# Fitting a minibinder to a fumarylacetoacetase-like protein

The target is a bacterial fumarylacetoacetase-like C-terminal domain-containing protein: MGNDPEREPPFFFLKSLDALVPGGGAINYPRATNDLHHEIEMVVALGRSGSDISHAEALDHVYGYAVGLDLTRRDLQAQAKKMSRPWDFGKSFEQGAPITGITRASACGHLSIGEISLTVNGKVRQMGNLDEMIWDVPEIISFLSKFYQLEAGDLIFTGTPAGVGPLERGDKLIGHVSGLSTLSVDII

The starting binder has 67 residues: GLKIFAVNFMGEKVLEEYFFKDFDEEEKKLVKEMYELMKDARKKGNFDEVLDEIVKLYIEFLEHRSQ

In silico complex, binder last:
């Protein structure tokens, strides 16, 4: 069998915990790439474990929300697809997931509508609304809980809106989701 | 241990403009079928009743993609 689950991007995938950069800030332009791309995302933090979670119970598992970036080494991702190599080199790498602190759901409510956006050097690069989500938060939780035992402390990056594109050293990124703290990242 | 899950795309627009380039026609069909079931389930409030079908379509997508 020539098939390797890591060769192609699924709807859902895992990122390494080593990728997290709590609070954002300075991020080194990563190794082994010339084509780093931004992906602004709302992040869900789980506060309660479970499996086979019903849709109606799904939001009871949410601790809170954050703003995050799913940084991607696009050239490595494209090359892995073409050459049937591990897909995770493009998505899972040190400093690849800067994230704000978590805003508790008790403070911001459960977010289903509102702006999600990214500026780079003061110019809007990504813009969308959370109501565009193909997989909304309860659906993501329910669906994932069919395949995994979800645990308190797990994080879910919930997808990126249109406008994905490249970054360069010196770029200053500001990520925004309505109701949440702003994410600030400098590529160095 | 703790896990970080990630969804690749948020909405239909970015799916069609950016991510579909990596899908063949059968993969696009399966993704669109899943999306239509989810949209219908939201209108009817019956996601739990259709979840097993959505899971089956997703597994079929993964199996096709791994060929």
């Amino acid at each position: 069998m020539g098939n390797d689950p890591e060769r192609e991007p699924p709807f859902f995938f895992l990122k390494s915990l080593d990728a997290l950069v709590p609070g954002g800030g300075a991020i080194n332009y990563p190794r082994a790439t010339n084509d780093l791309h931004h992906e602004i995302e709302m992040v869900v933090a789980l506060g309660r474990s479970g499996s086979d979670i019903s849709h109606a119970e799904a939001l009871d598992h949410v601790y809170g929300y954050a703003v995050g970036l799913d940084l991607t080494r696009r050239d490595l991702q494209a090359q892995a697809k073409k050459m049937s190599r591990p897909w995770d080199f493009g998505k899972s790498f040190e400093q690849g997931a800067p994230i704000t602190g978590i805003t508790r759901a008790s403070a911001c409510g459960h977010l289903s509508i509102g702006e999600i956006s990214l500026t780079v050097n003061g110019k809007v690069r990504q813009m969308g609304n959370l109501d565009e989500m193909i997989w909304d938060v309860p659906e993501i939780i329910s669906f994932l809980s069919k395949f995994y035992q979800l645990e308190a402390g797990d994080l879910i990056f919930t997808g990126t809106p249109a406008g994905v594109g490249p970054l360069e050293r010196g770029d200053k990124l500001i990520g925004h989701v309505s109701g949440l703290s702003t994410l600030s990242v400098d590529i160095i | 241990g703790l896990k970080i899950f990630a969804v690749n795309f948020m909405g239909e627009k970015v799916l069609e403009e950016y991510f579909f380039k990596d899908f063949d026609e059968e993969e696009k069909k399966l993704v669109k079928e899943m999306y239509e079931l989810m949209k219908d389930a939201r209108k009817k409030g019956n996601f739990d009743e259709v979840l097993d079908e959505i899971v089956k379509l997703y597994i079929e997508f993964l199996e096709h993609r791994s060929q």

The binder lays a short strand between two target strands, hydrogen bonding to the backbone of target Phe13 and Lys15 on one side and Leu155 and Phe157 on the other. A loop and three helices follow, covering target residues such as Ile134, Trp135 and Phe143.

All structures and binding effects here are computed, and none is a laboratory measurement. Each design modifies the best one so far, called the template.

## The strand and the loops on either side

For leucine 2 to phenylalanine, predicted binding is steady. Leucine touches target Leu17 and Gly153, and the ring also reaches Leu20, Asp154 and Leu155. The wider contact brings no clear benefit, so the template keeps leucine.

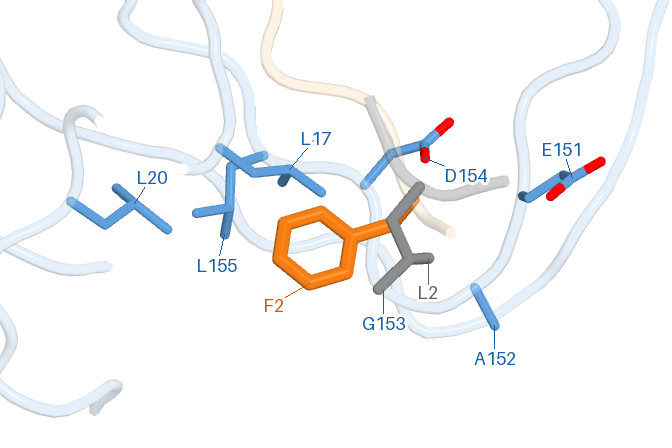
Leucine 2 to phenylalanine near target Leu17 and Leu20, with the old side chain gray, the new one orange and target residues blue. Only one of the repeated predictions is pictured each time, with dashes for its possible hydrogen bonds; the description keeps to bonds found in a majority of the models.

The next change is phenylalanine 9 to aspartate with methionine 34 to phenylalanine, and the modelled hold is looser. Both original residues rest against target Phe11, and neither replacement does. Binder Asp9 gains hydrogen bonds to the target backbone and Phe34 meets target Trp135, but these may not repay the lost nonpolar cover. The template stands.

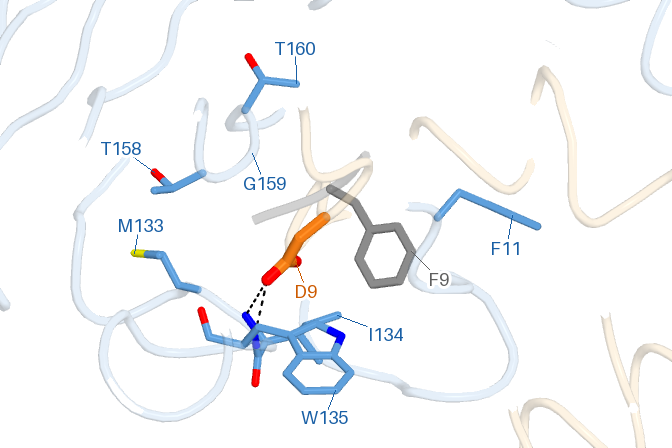
Phenylalanine 9 to aspartate, with target Phe11, Ile134 and Thr160.

Predicted affinity after methionine 10 to glutamine and leucine 15 to phenylalanine is about unchanged. Glutamine gives up contact with target Ile116 and Pro161, but its amide bonds to the backbone of target Ile134, Trp135 and Thr158, perhaps an even trade. Binder Phe15 only grazes target Ile134. Neither replacement is kept.

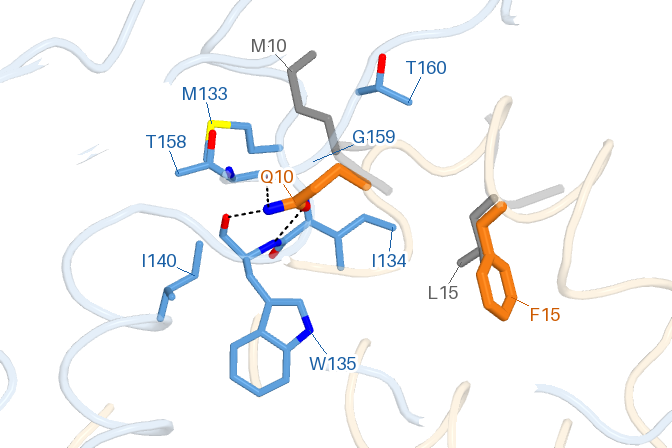
Methionine 10 to glutamine and leucine 15 to phenylalanine, with target Ile134, Trp135 and Thr158.

Leucine 15 to asparagine with arginine 42 to isoleucine is expected to leave the binder attached less tightly, and is dropped. In the second helix, binder Arg42 forms salt bridges with target Asp136 and Glu139 and hydrogen bonds to nearby backbone, which an isoleucine side chain cannot do. Position 15 also lets go of target Ile134, so either replacement could be responsible.

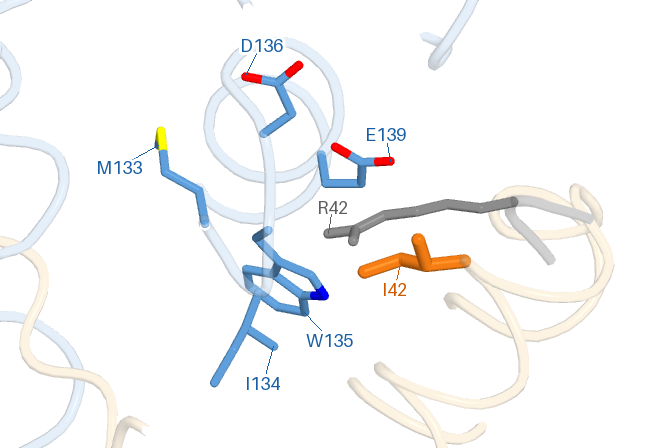
Arginine 42 to isoleucine, with target Ile134, Asp136 and Glu139.

Grafting valine 7 to phenylalanine onto the template greatly improves its predicted grip. From the strand, valine touches target Phe12, Ile140, Thr158 and Gly159. The ring leaves Gly159 but reaches target Phe11, Trp135, Leu144 and Ile156 with the backbone pairing intact, apparently filling a hydrophobic pocket too roomy for valine. This design becomes the template.

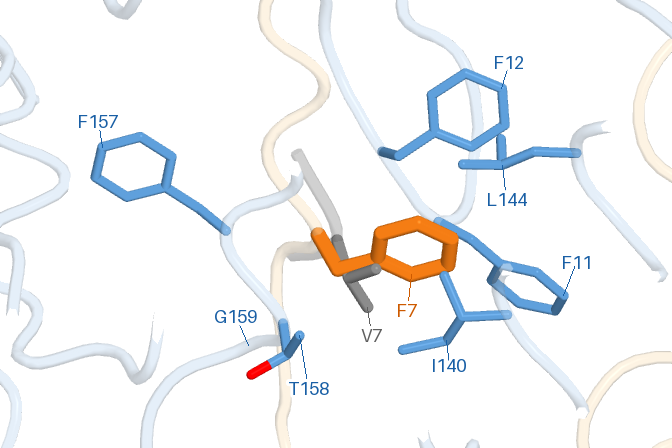
Valine 7 to phenylalanine among target Phe12, Ile140 and Leu144.

The takeaway for asparagine 8 to serine with methionine 38 to isoleucine is that computed binding improves. Serine keeps the loop's backbone bonds to target Phe11 and Thr160 while shedding packing against Phe11 and Phe13. Isoleucine retains only target Trp135 among methionine's partners. These reduced contacts don't explain the gain, but both replacements join the template.

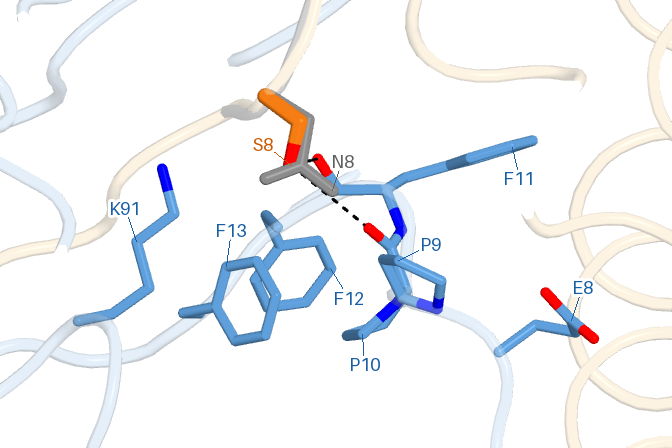
Asparagine 8 to serine beside target Pro10, Phe11 and Phe13.

For methionine 10 to glutamine with valine 14 to glutamate, predicted binding is lower. Glutamate adds a hydrogen bond to the backbone of target Ala162, but glutamine loses target Ile116, Glu132 and Gly159, and binder Tyr18 loses its bond to target His37. Glutamine was tolerated in an earlier pairing, so the cost may come from the new charge or the changed context. Neither is adopted.

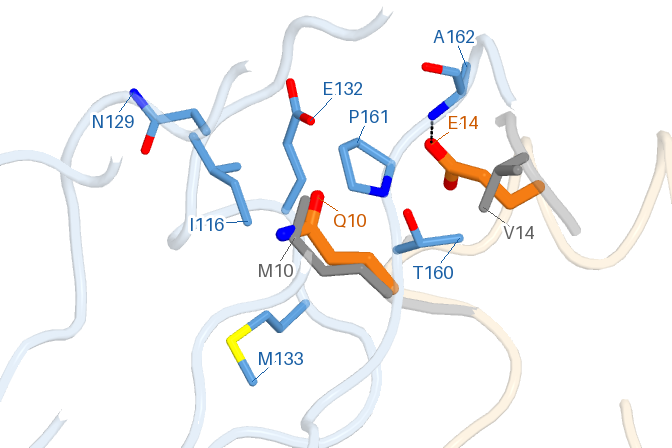
Methionine 10 to glutamine and valine 14 to glutamate, with target Ile116, Pro161 and Ala162.

## Along the strand and into the helices

The change is now phenylalanine 5 to isoleucine, and the modelled hold is neither tighter nor looser. Isoleucine loses target Leu14, Leu150 and Ile156, among others, but keeps Phe12, Leu144, Tyr148 and the strand pairing. A smaller hydrophobic residue seems sufficient, though the template retains phenylalanine.

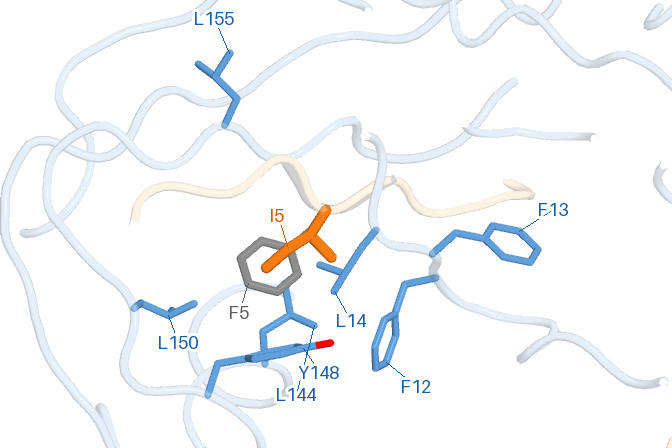
Phenylalanine 5 to isoleucine among target Phe12, Leu144 and Tyr148.

Predicted affinity after lysine 3 to isoleucine and phenylalanine 47 to methionine is sharply reduced. Lysine's salt bridge to target Asp154 and its bond to the Gln149 backbone vanish. Binder Ile3 instead meets target Lys15, Leu17, Leu20 and Phe157, the usual partners of binder Ile4, suggesting that the strand slips out of register. In the third helix, position 47 also loses target Ser142. The template is unchanged.

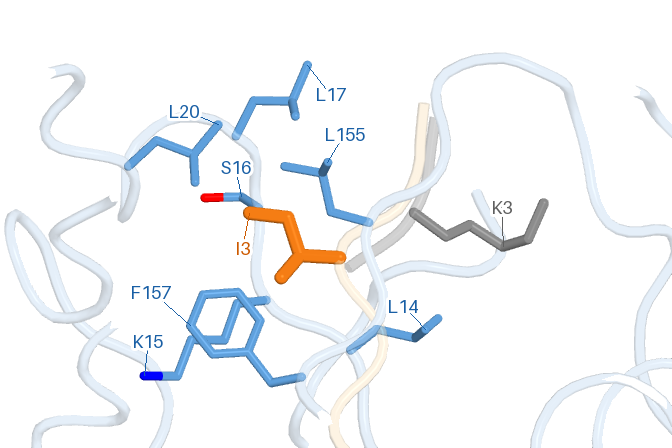
Lysine 3 to isoleucine, with target Lys15, Leu17, Leu20 and Phe157.

Leucine 2 to isoleucine is expected to leave the binder holding on about as tightly. These similar nonpolar side chains both lie against target Leu17 and Gly153, and leucine stays.

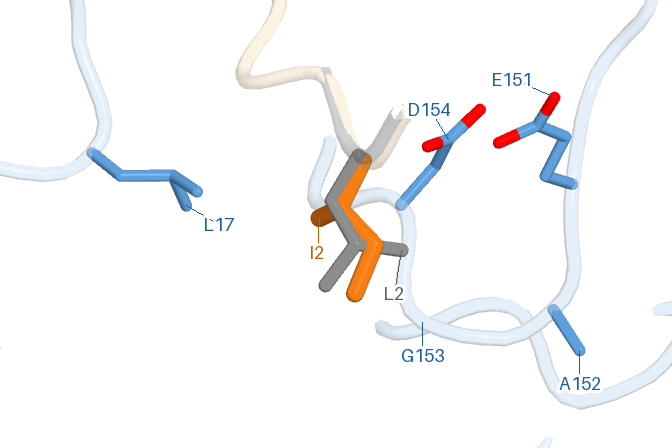
Leucine 2 to isoleucine beside target Leu17 and Gly153.

Grafting phenylalanine 9 to methionine and isoleucine 38 to threonine onto the template loosens its predicted grip. Methionine keeps target Phe11 but loses Ile134, while threonine stays against target Trp135 and adds a hydrogen bond to it. This patch may value nonpolar bulk above an extra polar bond. Both replacements are set aside.

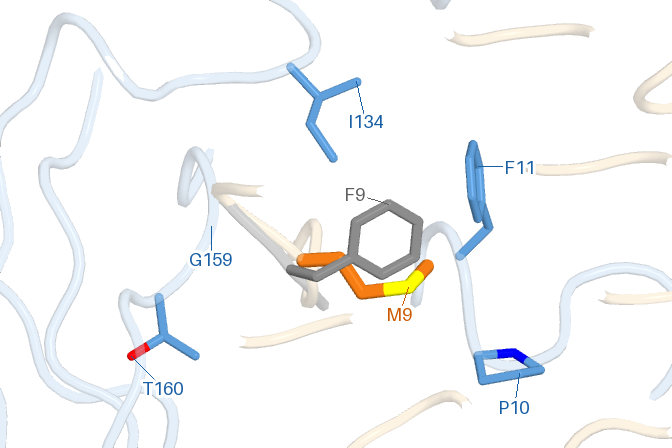
Phenylalanine 9 to methionine, with target Phe11 and Ile134.

The takeaway for phenylalanine 7 to tryptophan is that computed binding holds steady. The larger ring picks up target Phe11, Trp135 and Phe143 relative to the current template, and gives up Ile156. The pocket seems to accept either aromatic residue, so phenylalanine remains.

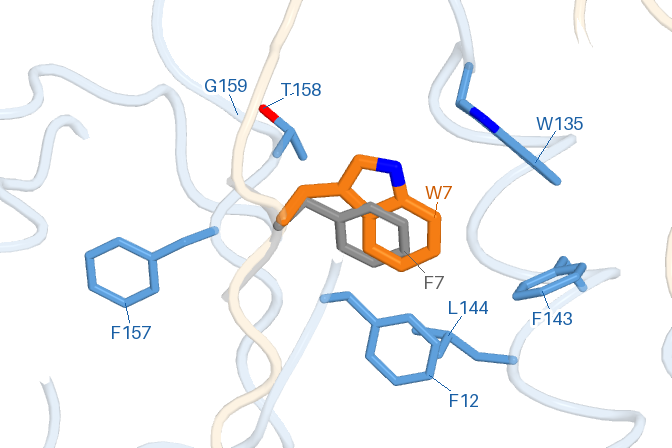
Phenylalanine 7 to tryptophan among target Phe12, Trp135 and Phe143.

## Around the two ends of the strand

For serine 8 to threonine with glutamate 27 to threonine, predicted binding is higher. Binder Thr8 adds packing against target Phe11 and another hydrogen bond to its backbone. In the second helix, binder Glu27 sits near the like charge of target Glu8, whereas neutral threonine settles against target Pro10. Better loop contact, less repulsion or both could explain the gain, and the pair enters the template.

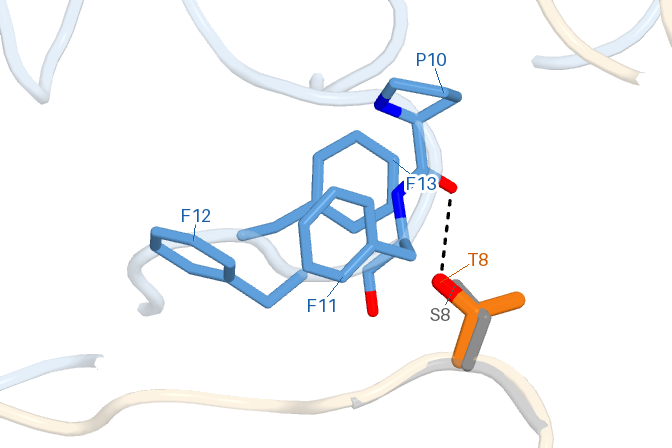
Serine 8 to threonine beside target Pro10 and Phe11.

With glycine 1 to alanine and leucine 2 to glutamate, the modelled hold is looser. Alanine finds no lasting contact, and glutamate merely brushes target Leu17, Gly153 and their neighbours, including acidic Asp154. Since phenylalanine and isoleucine are tolerated at position 2, lost nonpolar packing is a plausible cause, though alanine may contribute. The template stays as it is.

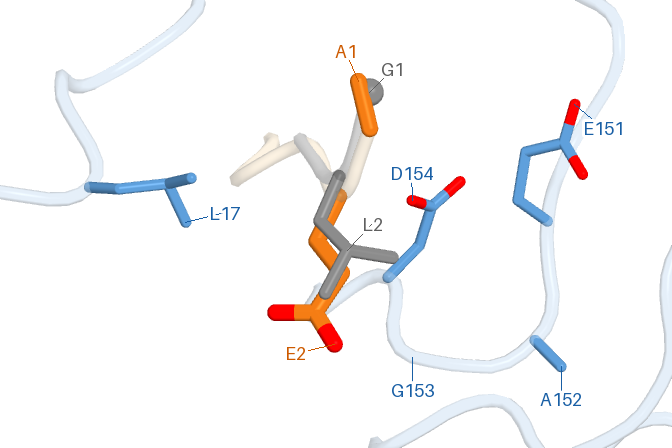
Leucine 2 to glutamate and glycine 1 to alanine, with target Leu17, Gly153 and Asp154.

Predicted affinity after lysine 3 to aspartate and isoleucine 4 to valine is greatly reduced. Aspartate puts a negative charge beside target Asp154, probably turning attraction into repulsion, and loses target Tyr148 and Gln149. The shorter valine exchanges target Leu20 for Leu155. Neither is carried forward.

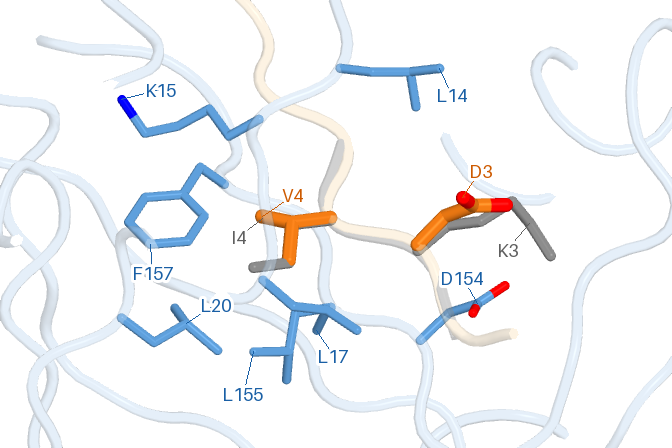
Lysine 3 to aspartate and isoleucine 4 to valine, with target Leu20, Asp154 and Leu155.

## The whole interface

The best design overall carries Phe7, Thr8, Thr27 and Ile38, and is predicted to bind far better than the start, with a confidently modelled interface.

Its sequence is: GLKIFAFTFMGEKVLEEYFFKDFDEETKKLVKEMYELIKDARKKGNFDEVLDEIVKLYIEFLEHRSQ

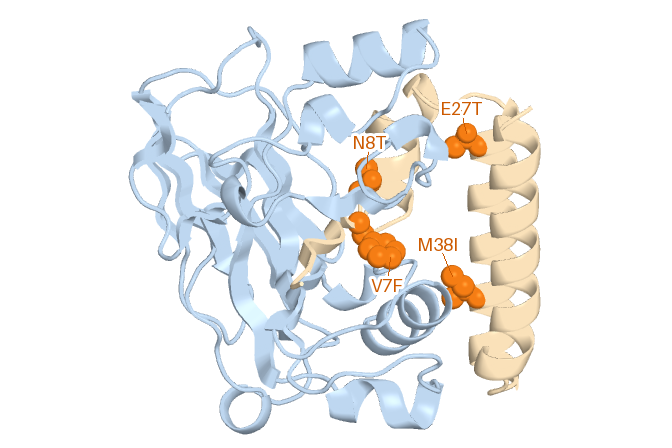
The final complex, with the target pale blue, the binder pale orange and side chains that differ from the start as orange spheres.

The predictions favor a binder strand paired on both edges, with an aromatic residue at position 7 filling the pocket lined by target Phe12, Ile140 and Leu144. Phenylalanine is enough there. Binder positions 2 and 5 accept other hydrophobic side chains, while position 3 appears to need a positive residue such as lysine facing target Asp154.

Beyond the strand, the evidence comes from paired replacements. It favors threonine at binder positions 8 and 27, phenylalanine at 9, isoleucine at 38, and arginine at 42 opposite target Glu139. The predictions argue against removing the salt bridges at binder positions 3 and 42, thinning the nonpolar cover on target Phe11 and Ile134, or putting acidic residues at binder positions 2, 3, 9 and 14.